Q: The target is dichloromethane dehalogenase from Gammaproteobacteria: MYTLWIANKNYSSWSLRPWILLKTLQIPFEENLCYFENGKSSHEKFQRFSPSGQVPCLIDGNLTIWDSLAICEYVAEDFPQAWPKEKQARAWARCASAEMHSGFTALRQQCPMNITRCEALPEISHELQANLNRLQQLWQEGFDRFGGPWLSGKEFTTVDAFFVPVASRIHSYQLPVNTQAKQWVENILALPAMQEWQNSASQEPQIEH

The starting minibinder is: RRRRIRERDLELLLRALEDPDALNDEFFAALGSLDGELFDELVRAAERRFPGQPGKIKDLKMLYKGKIIDAFYG

Structure prediction before any mutation:
Amino acid sequence: MYTLWIANKNYSSWSLRPWILLKTLQIPFEENLCYFENGKSSHEKFQRFSPSGQVPCLIDGNLTIWDSLAICEYVAEDFPQAWPKEKQARAWARCASAEMHSGFTALRQQCPMNITRCEALPEISHELQANLNRLQQLWQEGFDRFGGPWLSGKEFTTVDAFFVPVASRIHSYQLPVNTQAKQWVENILALPAMQEWQNSASQEPQIEH
Amino acid sequence: RRRRIRERDLELLLRALEDPDALNDEFFAALGSLDGELFDELVRAAERRFPGQPGKIKDLKMLYKGKIIDAFYG
């Protein structure tokens, strides 16, 4: 039985990634929700269960996995449907997930995840537009090579889970993307697990500032 | 006695509310260095500079919240 430590569902994009993978693949786990500290670092609080002082963090018996991508790879050892079965799709999915894991800085900084927001961004910077262009190019490659409707083929996998926070950003900030990207965003938002996350997030205390 | 934001940082932070291309690494570093008291000073300065533009204040608070969550919470 896995235990997954996560933080505020309204804001924690990193927590959402392994959480939605486990939920959508119907992999059993216990959810432990640990809210961020108000006005100070949560690092010390989270160190009680996470070596890095960060979330998400997966516990499996005596094993602790403290990185969102590492969690998905760890889970895939027992649940290989977490990645595409076909080798070429799986290699692409891993590269795309790694690119999302380490990149898209303008998108992350200028459009922080806020599940309950529904308001257009007033202007799009050149760097944000470049992120959106790369995002659409990357997603289009996946659809073209593997046939959709998901990024690496007919099944939802880790690569889709890694881009779920981007689907939320596109929706919350009304970011301009092409028709096929919009369809994928709609597919993500229609997931029962995503609707569950959104409902829970709407009931959370808001971080004020 | 209220602490003050450096004049250079204040101008950099306020300019970004008019020019989305100023939302760069320097902007986010300056924004993330502010505690709540200094951020309240920034909000007051933005209100003085952009009277009648509550949307700019809302955007500033959104960016700060996002940066602080990343800086404090991972």
């Amino acid at each position: 039985m896995y235990t997954l430590w996560i933080a505020n569902k309204n804001y924690s994009s990193w927590s959402l990634r392994p959480w939605i993978l486990l939920k959508t693949l119907q992999i059993p786990f216990e959810e432990n929700l640990c809210y961020f500290e108000n006005g100070k670092s949560s690092h010390e609080k989270f160190q009680r269960f996470s070596p890095s002082g960060q979330v998400p963090c997966l516990i499996d018996g005596n094993l602790t996995i403290w990185d969102s991508l590492a969690i998905c790879e760890y889970v895939a050892e027992d649940f290989p449907q977490a990645w595409p079965k076909e080798k070429q799709a799986r290699a692409w999915a891993r590269c795309a997930s790694a690119e999302m894991h380490s990149g898209f800085t303008a998108l992350r900084q200028q459009c922080p995840m806020n599940i309950t927001r529904c308001e257009a961004l007033p202007e799009i910077s050149h760097e944000l537009q470049a992120n959106l262009n790369r995002l659409q190019q990357l997603w289009q490659e996946g659809f073209d090579r593997f046939g959709g409707p998901w990024l690496s083929g007919k099944e939802f996998t880790t690569v889709d889970a890694f881009f779920v926070p981007v689907a939320s950003r596109i929706h919350s900030y009304q970011l301009p993307v092409n028709t096929q990207a919009k369809q994928w965003v709609e597919n993500i938002l229609a997931l029962p697990a995503m609707q569950e996350w959104q409902n829970s997030a709407s009931q959370e205390p808001q971080i004020e500032h | 006695r209220r602490r003050r934001i450096r004049e250079r940082d204040l101008e950099l932070l306020l300019r970004a509310l008019e020019d989305p291309d100023a939302l760069n690494d320097e902007f986010f570093a300056a924004l993330g260095s502010l505690d709540g008291e200094l951020f309240d000073e920034l909000v007051r300065a933005a209100e003085r500079r952009f009277p009648g533009q509550p949307g700019k204040i809302k955007d500033l608070k959104m960016l700060y919240k996002g940066k602080i969550i990343d800086a404090f919470y991972g």

A: All structures and binding outcomes here are computed, with no experimental measurement behind them.

Q: The first round is Tyr73→Phe in the binder's tail, where the tyrosine rests against target Phe36. What happens?

A: Predicted affinity falls sharply. Phe73 keeps that contact and reaches more of the target, including Ser12, Phe46 and Val55, while binder Lys61 loses target His209. The contacts do not explain so large a drop.

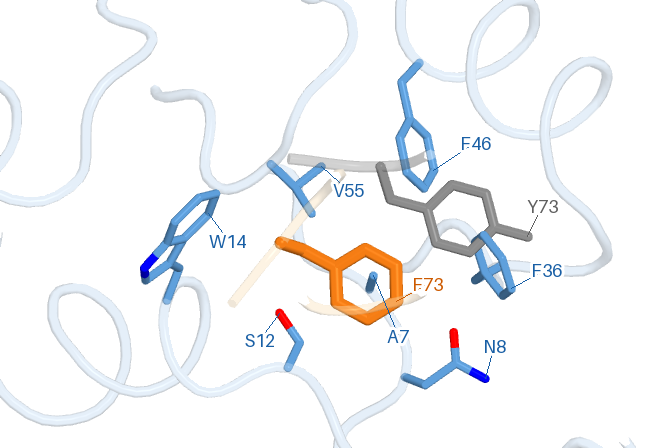
Tyr73→Phe near target Ser12, Phe36, Phe46 and Val55, with the old side chain overlaid in gray, the new one orange and target residues blue. Only one of the repeated predictions is pictured each time, with dashes for its possible hydrogen bonds; only those that persist from model to model count as bonds in the text.

Q: Binder Met62, in helix 4, lies against target Pro112 and Tyr173. How does Met62→Glu fare?

A: It comes out far behind the starting design, with no reliable pose. Placing a charge beside those rings may be costly in this version of the binder.

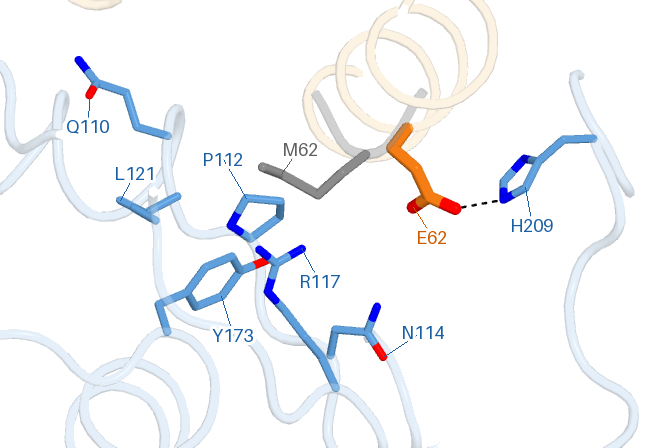
Met62→Glu among target Pro112, Arg117 and Tyr173.

Q: What about Asp21→Glu/Gly66→Asn? The binder's loop residue Asp21 hydrogen-bonds to the backbone and side chain of target His126, and Gly66 in helix 4 grazes target Pro112.

A: The calculation strongly disfavors the pair and cannot place the binder with confidence. Glutamate may be too long for those bonds, or asparagine may crowd the helix, but their effects cannot be separated.

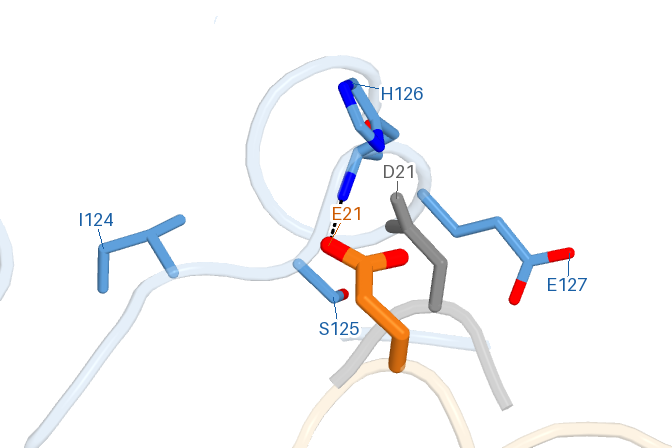
Asp21→Glu beside target Ser125, His126 and Glu127.

Q: And Asp21→Tyr alone, replacing that same partner of target His126?

A: Predicted affinity decreases steeply, and no dependable pose emerges. A bulky ring probably cannot reproduce the short carboxylate's hydrogen bonds.

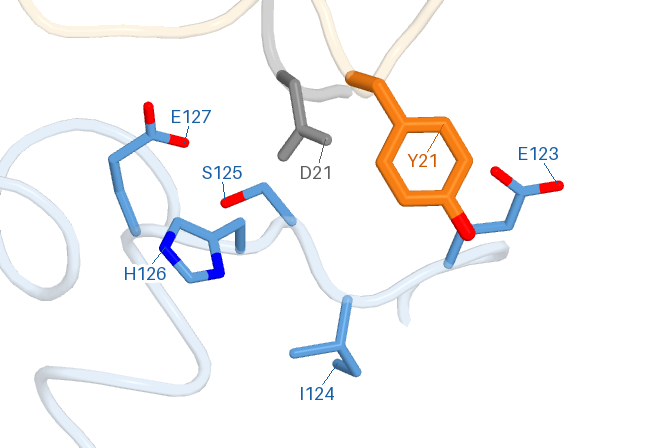
Asp21→Tyr beside the target stretch from Glu123 to Glu127.

Q: Binder Phe28, in helix 2, sits on target Gln109 and Gln110. What does Phe28→Met do?

A: It lands far behind the start in the prediction, with its placement uncertain. A flexible chain may be a poor replacement for a flat ring against the glutamines.

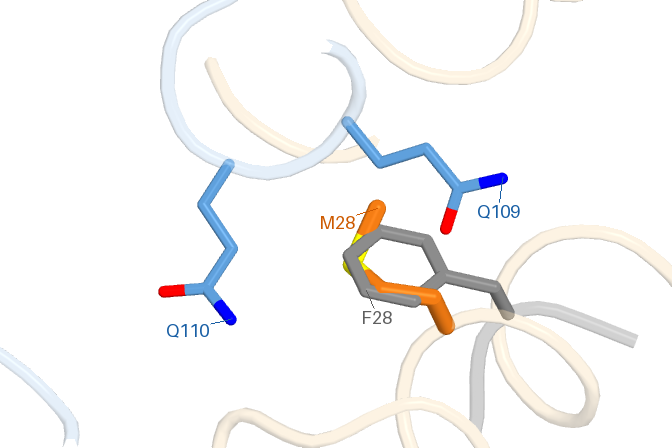
Phe28→Met with target Gln109 and Gln110.

Q: Next is Lys61→Glu in helix 4, where the lysine leans on target His209.

A: Predicted affinity drops a long way, leaving no trustworthy pose. His209 ends the target sequence shown and follows Glu208, so an acid may meet repulsion there.

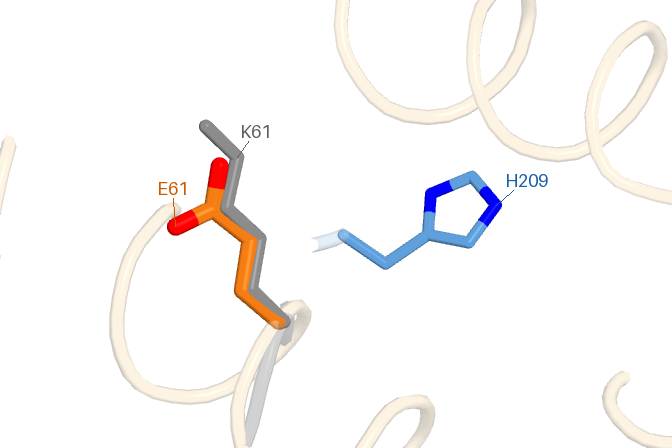
Lys61→Glu, laid onto the earlier pose, beside target His209.

Q: Binder Tyr64, a helical turn along, also touches target His209. How does Tyr64→Glu do?

A: It is heavily disfavored, and the model settles on no clear arrangement. Lost ring packing, the added charge or both could be responsible. The starting sequence remains the best design so far.

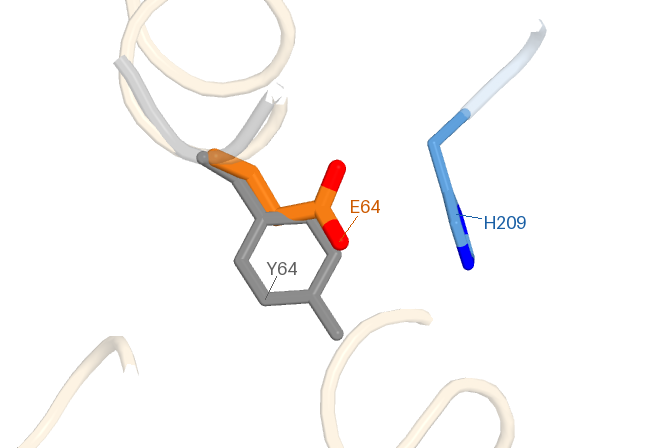
Tyr64→Glu, laid onto the earlier pose, beside target His209.

Q: The binder ends in Gly74, which only brushes target Trp14 and Gln54. What comes of Gly74→Arg?

A: Predicted affinity rises, making this the best design so far. Arg74 lies against target Gln54 and forms a salt bridge with Asp67, while its backbone hydrogen-bonds to Val55 and Ser68. Elsewhere, binder Ala71 bonds to target Gln54, and binder Asp59 pairs with target Arg117. The long, positive side chain seems to help anchor the tail.

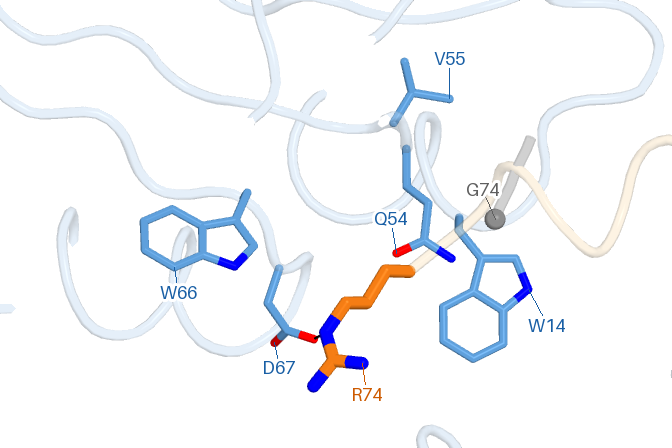
Gly74→Arg, with the old binder overlaid on the new pose, near target Gln54, Val55 and Asp67.

Q: With Arg74 kept, what does Phe28→Leu do at the contact with target Gln109 and Gln110?

A: Predicted affinity falls greatly, and the pose is unresolved. Since methionine also lost, hydrophobicity alone seems insufficient, and the ring's shape probably matters.

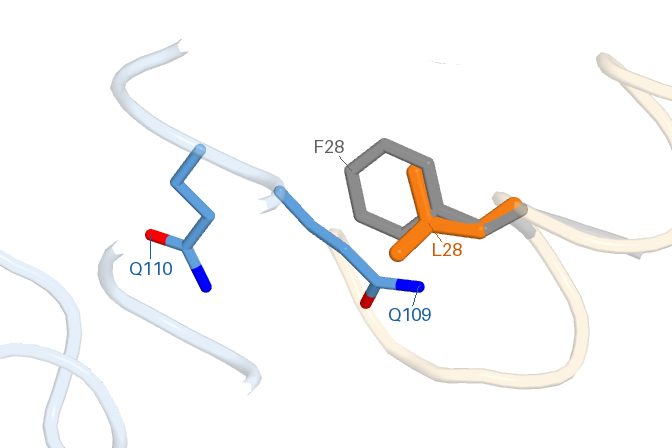
Phe28→Leu, laid onto the earlier pose, with target Gln109 and Gln110.

Q: Asp59→Tyr replaces the helix 4 residue salt-bridged to target Arg117. What is the result?

A: It comes out ahead in the prediction and is carried forward. Tyr59 hydrogen-bonds to the backbone of target Gln110 and rests on Leu121, while binder Met62 trades target Pro112 for Arg117. Nonpolar packing plus a hydrogen bond apparently outweighs the lost charge pair.

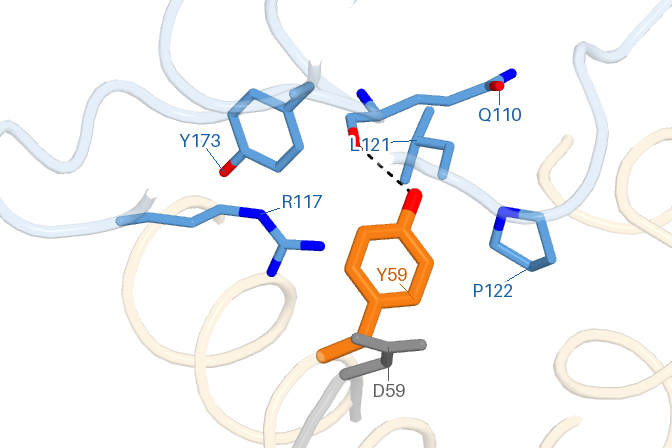
Asp59→Tyr among target Gln110, Arg117 and Leu121.

Q: Binder Gly55, in helix 4, has no consistent target contact. What about Gly55→Gln?

A: Predicted affinity is about level, so glycine stays. Gln55 hydrogen-bonds to target Glu119, but competition with water may leave little net gain.

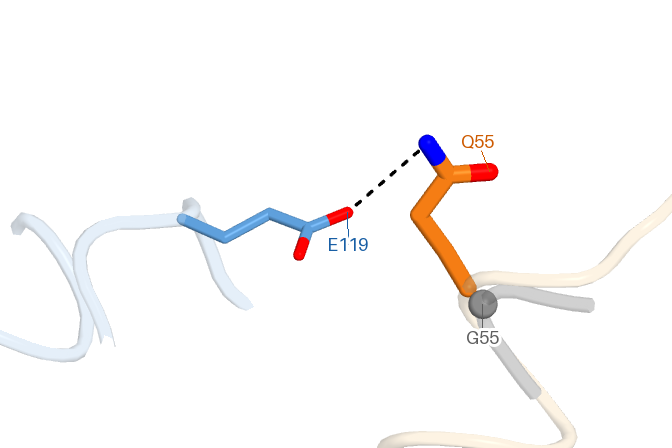
Gly55→Gln beside target Glu119.

Q: Now Met62→Glu/Lys65→Ile, both in helix 4. Met62 touches target Asn114, Arg117 and Tyr173, and Lys65 both contacts and hydrogen-bonds to target Tyr11 and Ile207.

A: Predicted affinity increases, and both substitutions join the best design so far. Glu62 makes a salt bridge with target Arg117. Ile65 gives up the hydrogen bonds but stays against target Tyr11 and Ile207, plausible neighbors for a nonpolar side chain.

Met62→Glu alone lost badly in the starting design. With binder Asp59 now gone, target Arg117 may be free for a new acidic partner. However, Ile65 and Arg74 were also absent then, and neither substitution in this pair can be credited separately.

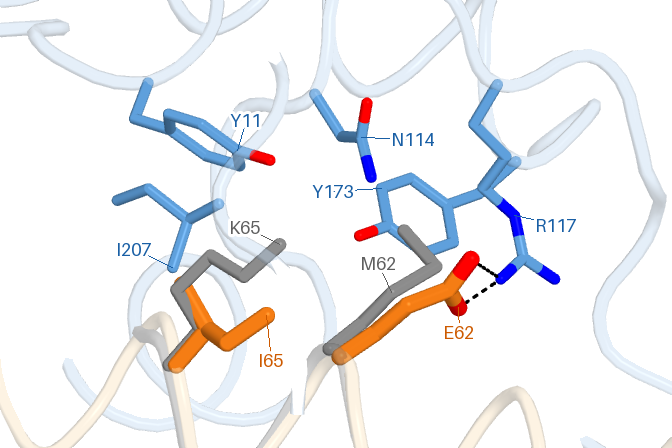
Met62→Glu/Lys65→Ile with target Tyr11, Arg117, Tyr173 and Ile207.

Q: In the binder's tail, Phe72 nestles among target Phe36, Ser41, Ser42, His43 and Phe46, with a backbone bond to Val55. How does Phe72→Tyr compare?

A: The calculation finds little difference, and Phe72 stays. Tyrosine preserves most of the packing and adds hydrogen bonds to target Ser41 and the Ser42 backbone. These may only repay the cost of stripping water from its hydroxyl.

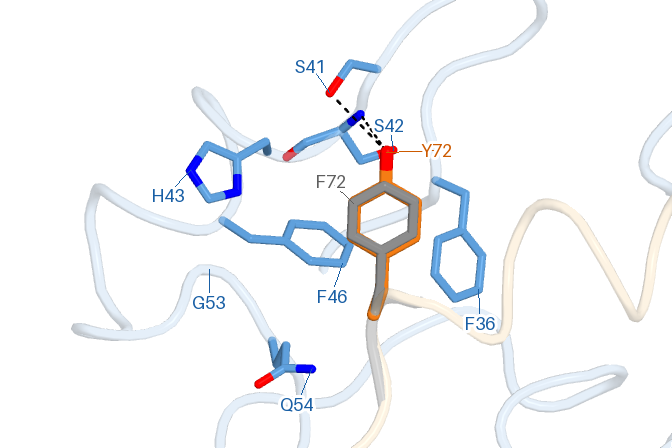
Phe72→Tyr among target Phe36, Ser41, Ser42, His43 and Phe46.

Q: And Leu23→Met/Tyr73→Glu? The binder's loop residue Leu23 touches target Gln110 and bonds to it through its own backbone. Tyr73 now lies against target Ser12, Trp14, Phe36 and Val55, with hydrogen bonds to Tyr11 and Gln54.

A: Predicted affinity is essentially unchanged, so neither is kept. Met23 still touches target Gln110 but loses the bond. Glu73 retains much of the packing and hydrogen-bonds to target Ser12 and the backbones of Ser13 and Trp14. New bonds may offset lost ones, though one substitution could also mask the other.

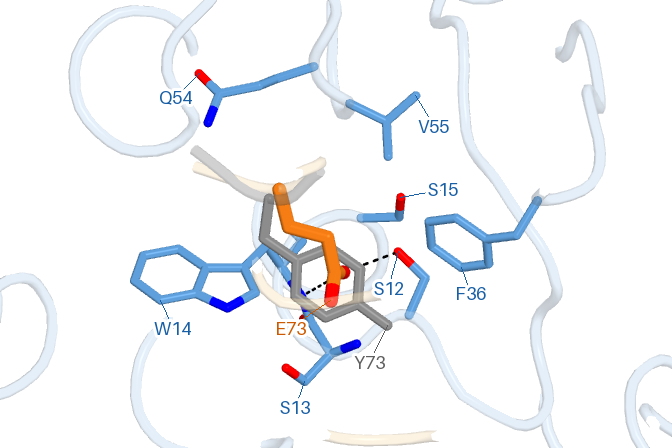
Tyr73→Glu near target Ser12, Ser13, Trp14 and Phe36.

Q: What about Ile65→Tyr/Phe72→Tyr? Ile65 rests on target Tyr11 and Ile207, and Phe72 occupies the site around target Phe36, His43 and Phe46.

A: The prediction roughly ties with the best design so far, which stands. Tyr65 touches the same partners, and Tyr72 again bonds to target Ser41 and Ser42. The larger side chain at 65 appears to add little.

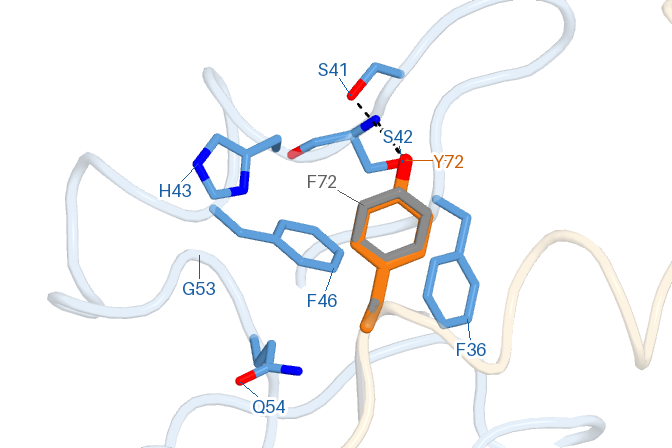
Phe72→Tyr beside target Phe36, Ser41, Ser42 and His43.

Q: Which design is best overall?

A: The one carrying Asp59→Tyr/Met62→Glu/Lys65→Ile/Gly74→Arg, which is predicted to be far better than the start and has a confidently modelled interface: RRRRIRERDLELLLRALEDPDALNDEFFAALGSLDGELFDELVRAAERRFPGQPGKIKYLKELYIGKIIDAFYR

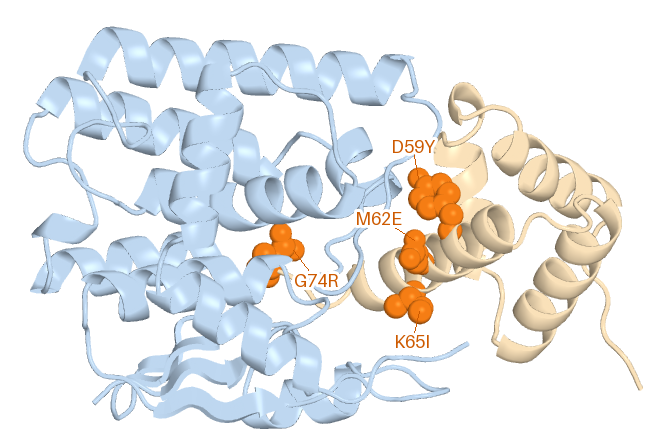
The final complex, with the target pale blue, the binder pale orange and side chains that differ from the start as orange spheres.

Q: What does this target want from a binder?

A: Along binder helix 4, the predictions favor tyrosine at 59, reaching target Gln110 and Leu121. With that in place, they favor an acid at 62 facing target Arg117, combined with a nonpolar residue at 65 against Tyr11 and Ile207.

In the tail, they favor arginine at 74 beside target Asp67, though the final model retains its packing and backbone bonds without the salt bridge. Either phenylalanine or tyrosine suits 72, near target Phe36 and Phe46. Position 73 seems to prefer a side chain able to hydrogen-bond.

They also favor keeping binder Asp21 at target His126, the Phe28 ring on target Gln109 and Gln110, and Lys61 and Tyr64 around target His209. They argue against acids at 61 or 64, methionine or leucine at 28 and a bulky ring at 21, as well as Glu62 or Phe73 alone in the starting design. Extra hydrogen bonds at 55 or 72 bring no clear predicted gain.